Mutating a nanobody against a Campylobacter fetus oxidoreductase

The target was an SDR family NAD(P)-dependent oxidoreductase from Campylobacter fetus, possibly just one domain of it: MKTALVTGASRGIGRAIANKLLNRGYYVISIARNFDNDTKTMQNQKCISLDLMKNSAIDELKAQIKDYDINTIIHNLGGKINEDNQPLTSQALKNSIHFNLGIAVDINSLLIPKIQNSSIGGGVV

The starting nanobody was: QVQLVESGGGLVQAGGSLRLSCAASGFTISNHRMYWYRQAPGKEREWVAAIGKKGDDTEYADSVKGRFTISRDNAKNTVYLQMNSLKPEDTAVYYCYVNRPFEYWGQGTQVTVSA

Here is the predicted structure of the unmutated complex.
Amino acid sequence: MKTALVTGASRGIGRAIANKLLNRGYYVISIARNFDNDTKTMQNQKCISLDLMKNSAIDELKAQIKDYDINTIIHNLGGKINEDNQPLTSQALKNSIHFNLGIAVDINSLLIPKIQNSSIGGGVV
Amino acid sequence: QVQLVESGGGLVQAGGSLRLSCAASGFTISNHRMYWYRQAPGKEREWVAAIGKKGDDTEYADSVKGRFTISRDNAKNTVYLQMNSLKPEDTAVYYCYVNRPFEYWGQGTQVTVSA
Repeated sequence: MKTALVTGASRGIGRAIANKLLNRGYYVISIARNFDNDTKTMQNQKCISLDLMKNSAIDELKAQIKDYDINTIIHNLGGKINEDNQPLTSQALKNSIHFNLGIAVDINSLLIPKIQNSSIGGGVV
Repeated sequence: QVQLVESGGGLVQAGGSLRLSCAASGFTISNHRMYWYRQAPGKEREWVAAIGKKGDDTEYADSVKGRFTISRDNAKNTVYLQMNSLKPEDTAVYYCYVNRPFEYWGQGTQVTVSA
């Protein structure tokens, strides 16, 4: 059985992707800060409530997915995290780059060995 | 009804030790990885430790490595957290957690570490 991990999966495009994967017979590991009760109770979906911006987030994610054979990663987390009318500081820029790119790199580094060793085959999107 | 009930919290001086227990009911923990989290006043809940189904494969947050030990007794349906060399920064409500396929949280037990 194919297992996909989807970030930003509680609403919008991420939720739609997770639902489409579920309809195609995937087991889906969905990551977001919060999930509604309907999503939390869906069959074949594991919901991980996690703020991927936290310092310990990647270690926490590793502990939660250790027993899964993940072959597909959907990186959907991203967007604006600074207020529009505030000056762009060096720290605000670093935070935005991490949110939009760094987290995806960290998750790939965590999961590439699993994908390369998967007997089902898979990829990263 | 899945329930997770923590106990063993209390007031302890810095450098001291406590052992927390999490009694599970409504399911058997033997099929699940089990976790401890904590939440200090005014802060976000943070992960502390995890343990695999057989009592092996333990993992810890950097802030507690070498001081805390997670363990389990599947026959008693109970998870433990041995906390040594406690610091004031360890003051928090400690929660037991499981996620398979749903997230379940205990009600928490208060640990207070005085200077």

The target site combined strand residues Gln45 to Ile48, helical residues including Lys40, Glu60, Ala63 and Gln64, and loop residues including Lys54, Lys66 and Asp67. All structures and binding effects here were computed, not measured. Numbering runs sequentially along each chain, without an antibody scheme. Each design was built on, and compared with, the best so far, called the reference.

1. R33L + Y97W replaced a CDR1 arginine and a CDR3 tyrosine, whose contacts were unknown because the starting nanobody had no reliable pose. The design ranked lower. It also lacked a reliable pose, so no contact explained the result.

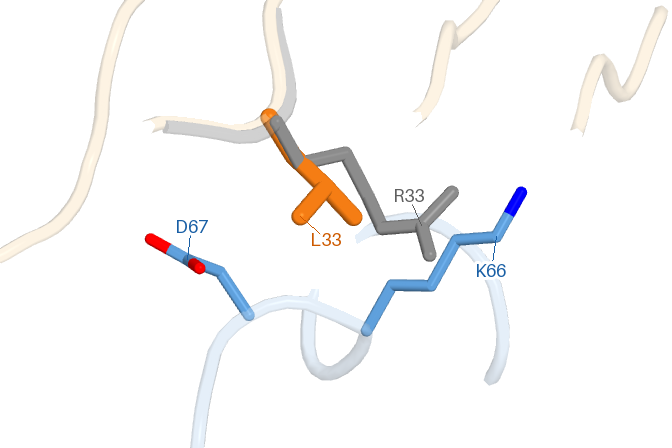
R33L near target Lys66 and Asp67, with the old binder overlaid on the new pose; close-ups show old side chains in gray, new ones in orange and target residues in blue. In every panel, a dashed line is a polar contact in that particular model; the description keeps to bonds found in a majority of the models.

2. H32D + E59Q changed CDR1 and CDR2, again with no known contacts to lose. The pair was predicted to be helpful and became the reference. A credible pose emerged, with Gln59 against the target's Ala63 and Asp32 making no consistent contact. Removing a negative charge near an acidic helix may have helped, but neither mutation was tested alone.

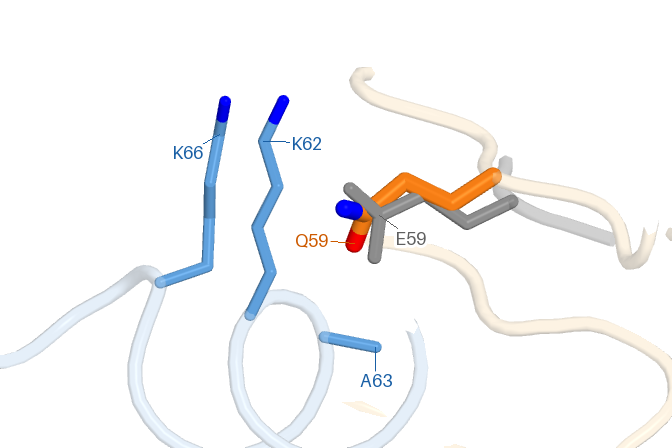
E59Q with target Lys62, Ala63 and Lys66.

3. N99D altered CDR3's Asn99, which lay against the target's Lys46, hydrogen-bonded to it through the backbone, and also bonded to the backbone of Cys47. This design scored far below the reference, and its pose became uncertain. Aspartate has nearly the shape of asparagine, but its side chain cannot donate a hydrogen bond, which was probably what the target strand needed.

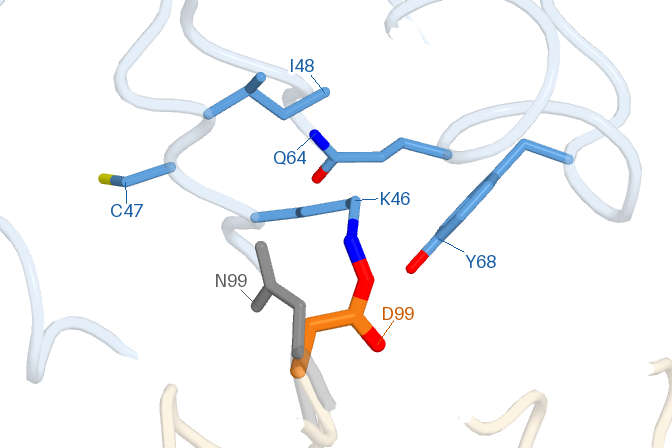
N99D with target Lys46, Cys47, Ile48 and Gln64.

4. K53T shortened a CDR2 lysine that only grazed the target's Asp67. The mutation was expected to hurt, and no dependable pose remained. So faint a contact hardly explained this, although longer-range attraction between the opposite charges might have mattered.

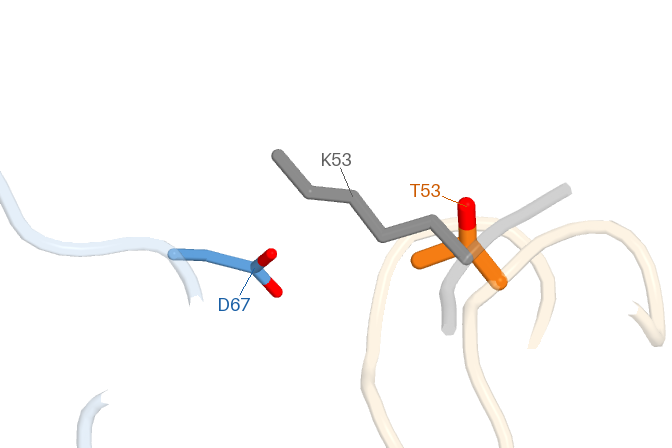
K53T with target Asp67.

5. Y35F removed the hydroxyl from Tyr35, which rested on the target's Ala63 and Gln64 and hydrogen-bonded to the Ala63 backbone. The design outperformed the reference in silico and replaced it. Phe35 kept both packing contacts without the hydrogen bond. The ring therefore seemed the useful part, and the hydroxyl may have cost more to take out of water than its bond repaid.

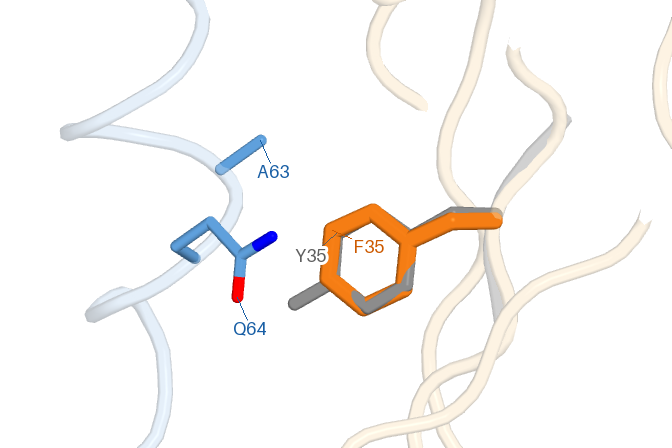
Y35F with target Ala63 and Gln64.

6. F35V + N99T put branched side chains in place of Phe35, on the target's Ala63 and Gln64, and Asn99, beside its Lys46 and Cys47. The result ranked far lower and could not be placed with confidence. Valine may have been too short for the helix and threonine ill-shaped for the strand, but their effects could not be separated.

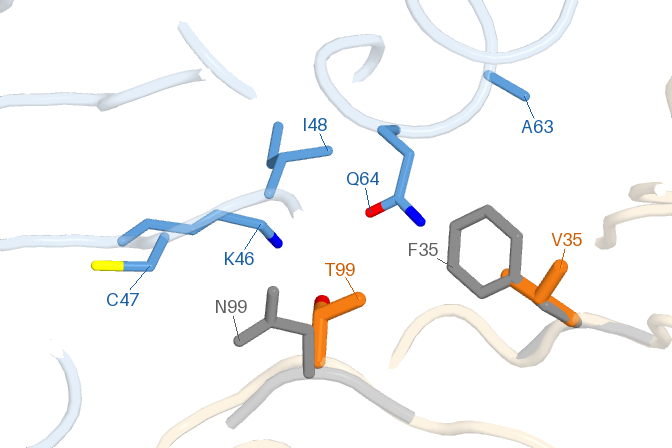
N99T + F35V overlaid on the earlier pose, with target Lys46, Cys47, Ala63 and Gln64.

7. D57L + F102Q replaced Asp57, which packed and formed a salt bridge with the target's Lys66 while sitting near the like-charged Asp67, and Phe102, which leaned on the target's Lys40 and Thr41. Together they were predicted to be very harmful. Leu57 merely brushed Asp67, and Gln102 scarcely reached its two neighbors. Losing a salt bridge and nonpolar packing apparently outweighed a new hydrogen bond from the binder's Arg33 to the target's Ala63 backbone.

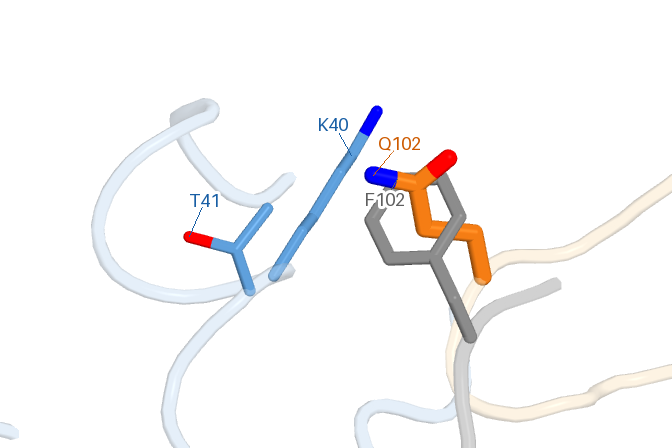
F102Q with target Lys40 and Thr41.

8. F35A + E103Y removed the ring covering the target's Ala63 and Gln64, along with a glutamate hydrogen-bonded to the side chain and backbone of the target's Ser49. This design badly underperformed in silico, with no trustworthy pose. A gap over the helix, the loss of the serine bonds, or both could have been responsible.

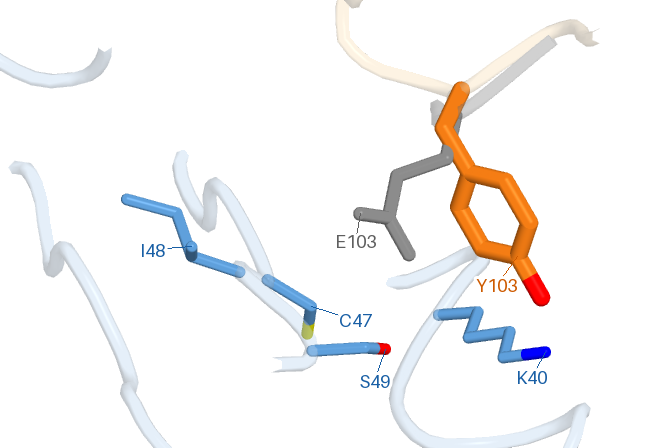
E103Y overlaid on the earlier pose, with target Lys40, Cys47, Ile48 and Ser49.

9. Y97L exchanged a tyrosine that both pressed against and hydrogen-bonded to the target's Gln64. It scored below the reference. Leu97 hardly met Gln64, probably because it lacked tyrosine's reach and polar tip. Nearby, the binder's Pro101 gained a backbone hydrogen bond with the target's Cys47, while its Glu103 lost the one to the Ser49 backbone.

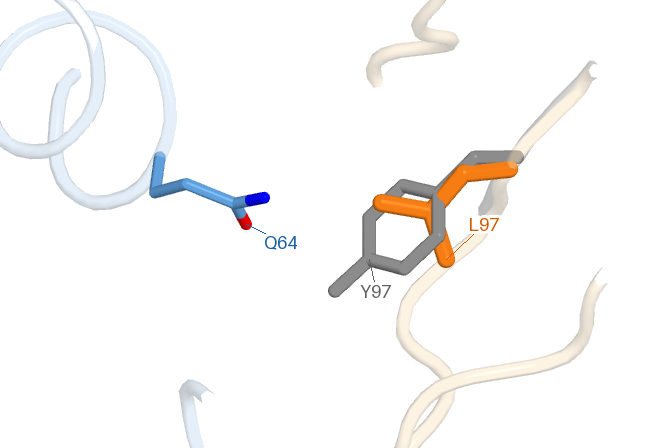
Y97L with target Gln64.

10. F102P + E103D changed two CDR3 neighbors: Phe102, against the target's Lys40 and Thr41, and Glu103, bonded to its Ser49. The pair was expected to help, and this became the reference. Pro102 still packed on Lys40, and Asp103 formed a salt bridge with that lysine. The binder's Pro101 settled onto the target's Lys46, although Tyr97 lost its packing on Gln64. Proline may have stiffened the loop in a shape that presented the aspartate, but the credit belonged to the pair.

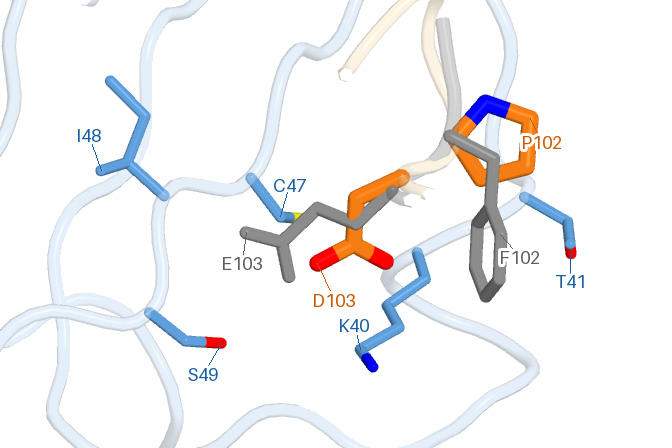
E103D + F102P with target Lys40, Thr41 and Ser49.

11. Y97S + N99F replaced Tyr97, now only skimming the target's Gln64, and Asn99, bonded to its Lys46 and Cys47. The design fell far below the reference in the ranking. Ser97 had no lasting contact, and Phe99 lay on Gln64 instead of the strand. Binder Pro101 left target Lys46, and Arg45 lost its backbone bond to target Lys54, which gained a salt bridge with binder Glu44. The lost strand bonds were a likely cause.

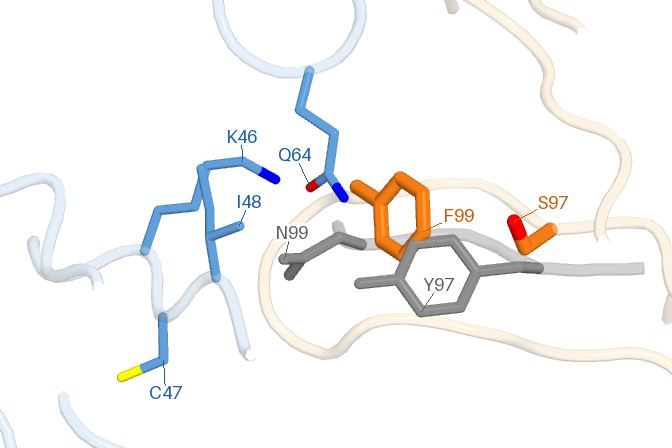
N99F + Y97S with target Lys46, Cys47 and Gln64.

12. P102Q swapped out the proline resting on the target's Lys40. It was predicted to do substantial harm. Gln102 found no stable partner, and its neighbors suffered too: Pro101 came off the target's Lys46, and Asp103 lost its salt bridge. New bonds from binder Glu44 and Asn99 did not compensate. This suggested that proline organized the surrounding loop.

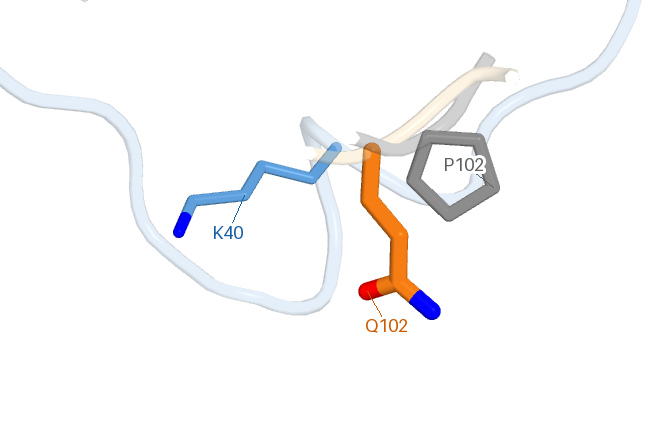
P102Q with target Lys40.

13. F35S + Y97H altered Phe35, on the target's Ala63 and Gln64, and Tyr97, at the fringe of Gln64. The design ranked much lower. Ser35 made no persistent contact, while His97 stayed marginal. Uncovering the helix seemed the likelier cause, and binder Arg33's bond to Ala63 and Glu44's salt bridge to Lys54 did not offset it.

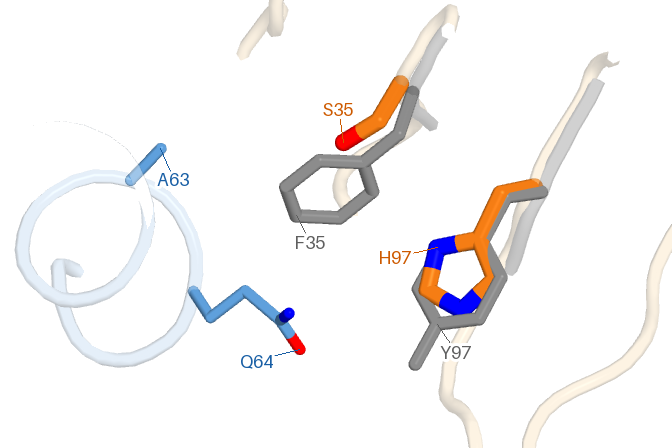
F35S + Y97H with target Ala63 and Gln64.

14. Q59E + N99S restored the original glutamate where Gln59 touched the target's Ala63, and shortened Asn99 beside the target's Lys46 and Cys47. It underperformed by a wide margin in silico. Glu59 kept its packing and added a salt bridge to target Lys66, while Ser99 bonded to Lys46 and Gln64 but not Cys47. Both CDR3 prolines lost their packing, suggesting that serine held the loop differently, though Glu59 may have contributed.

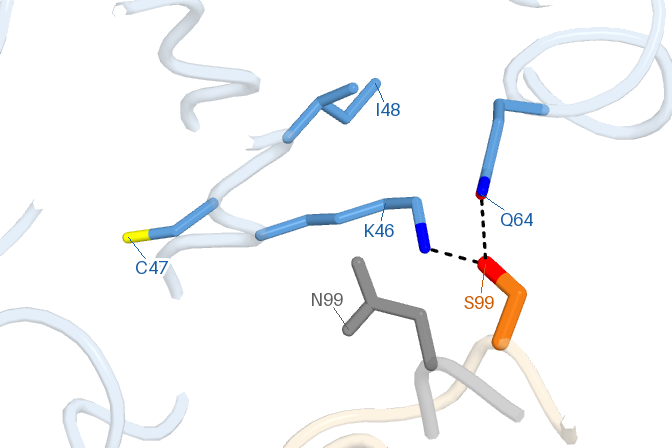
N99S with target Lys46, Cys47 and Gln64.

15. F35W enlarged the ring lying on the target's Ala63 and Gln64. The mutation was expected to hurt considerably. Trp35 retained both contacts, but in the binder's framework Tyr37 lost its hydrogen bond to Gln64 and Trp47 its packing on Ala63. The larger ring probably crowded its neighbors away from the helix.

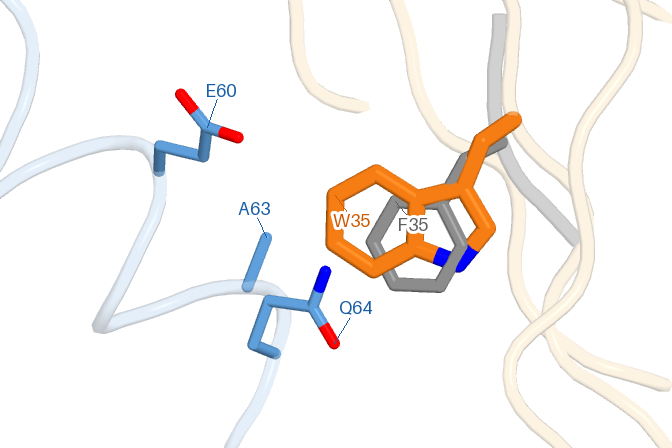
F35W with target Glu60, Ala63 and Gln64.

16. F35Y + P102I returned a hydroxyl to the ring on the target's Ala63 and Gln64 and replaced the proline on its Lys40. The design scored well below the reference, a large drop. Tyr35 regained its bond to the Ala63 backbone, and Ile102 packed on Lys40 and Thr41. Yet Pro101's packing, Asp103's salt bridge and Asn99's backbone bond vanished, despite another Asn99 bond to Lys46. Tyrosine had already ranked below phenylalanine, and losing proline probably unsettled CDR3 as well.

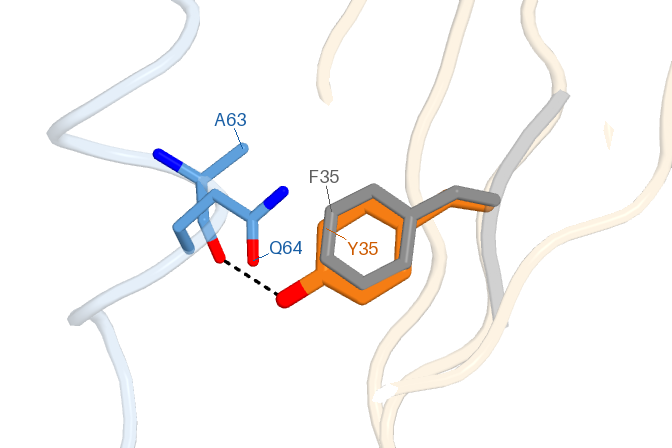
F35Y with target Ala63 and Gln64.

The best overall was design 10, carrying H32D + Y35F + E59Q + F102P + E103D. It ranked far above the start and had a confidently predicted interface: QVQLVESGGGLVQAGGSLRLSCAASGFTISNDRMFWYRQAPGKEREWVAAIGKKGDDTQYADSVKGRFTISRDNAKNTVYLQMNSLKPEDTAVYYCYVNRPPDYWGQGTQVTVSA

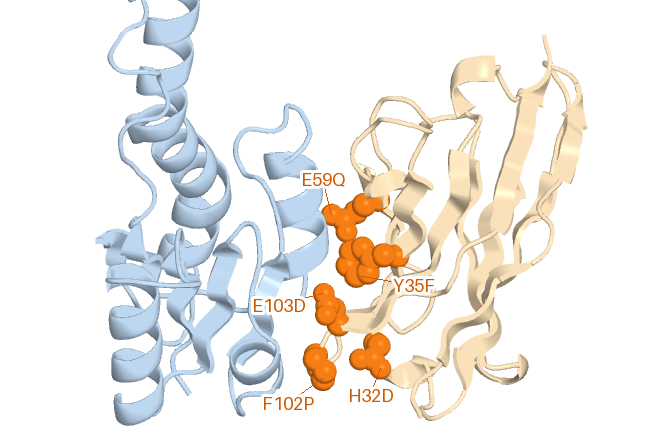
The final complex, with the target in pale blue, the binder in pale orange and side chains that differ from the start as orange spheres.

On the target's helix, the predictions favored phenylalanine at binder position 35, covering Ala63 and Gln64 beside framework Tyr37 and Trp47, with neutral Gln59 nearby. Tyrosine and tryptophan at 35 each ranked lower, as did every paired design with a small residue there. Tyr97 was preferred to leucine. Toward the target's Lys66 and Asp67, the favored designs kept the charged Arg33, Lys53 and Asp57, although only Lys53 was tested alone.

Along the target's Lys46 and Cys47, the predictions favored an amide at binder position 99, since every design replacing that asparagine fell sharply. At Lys40, they favored Pro102 for packing and probably loop shape, with Asp103 supplying the opposite charge. What they disfavored was giving up these contacts for bulk or stray polar bonds: several designs gained a salt bridge or hydrogen bond and still ranked far lower.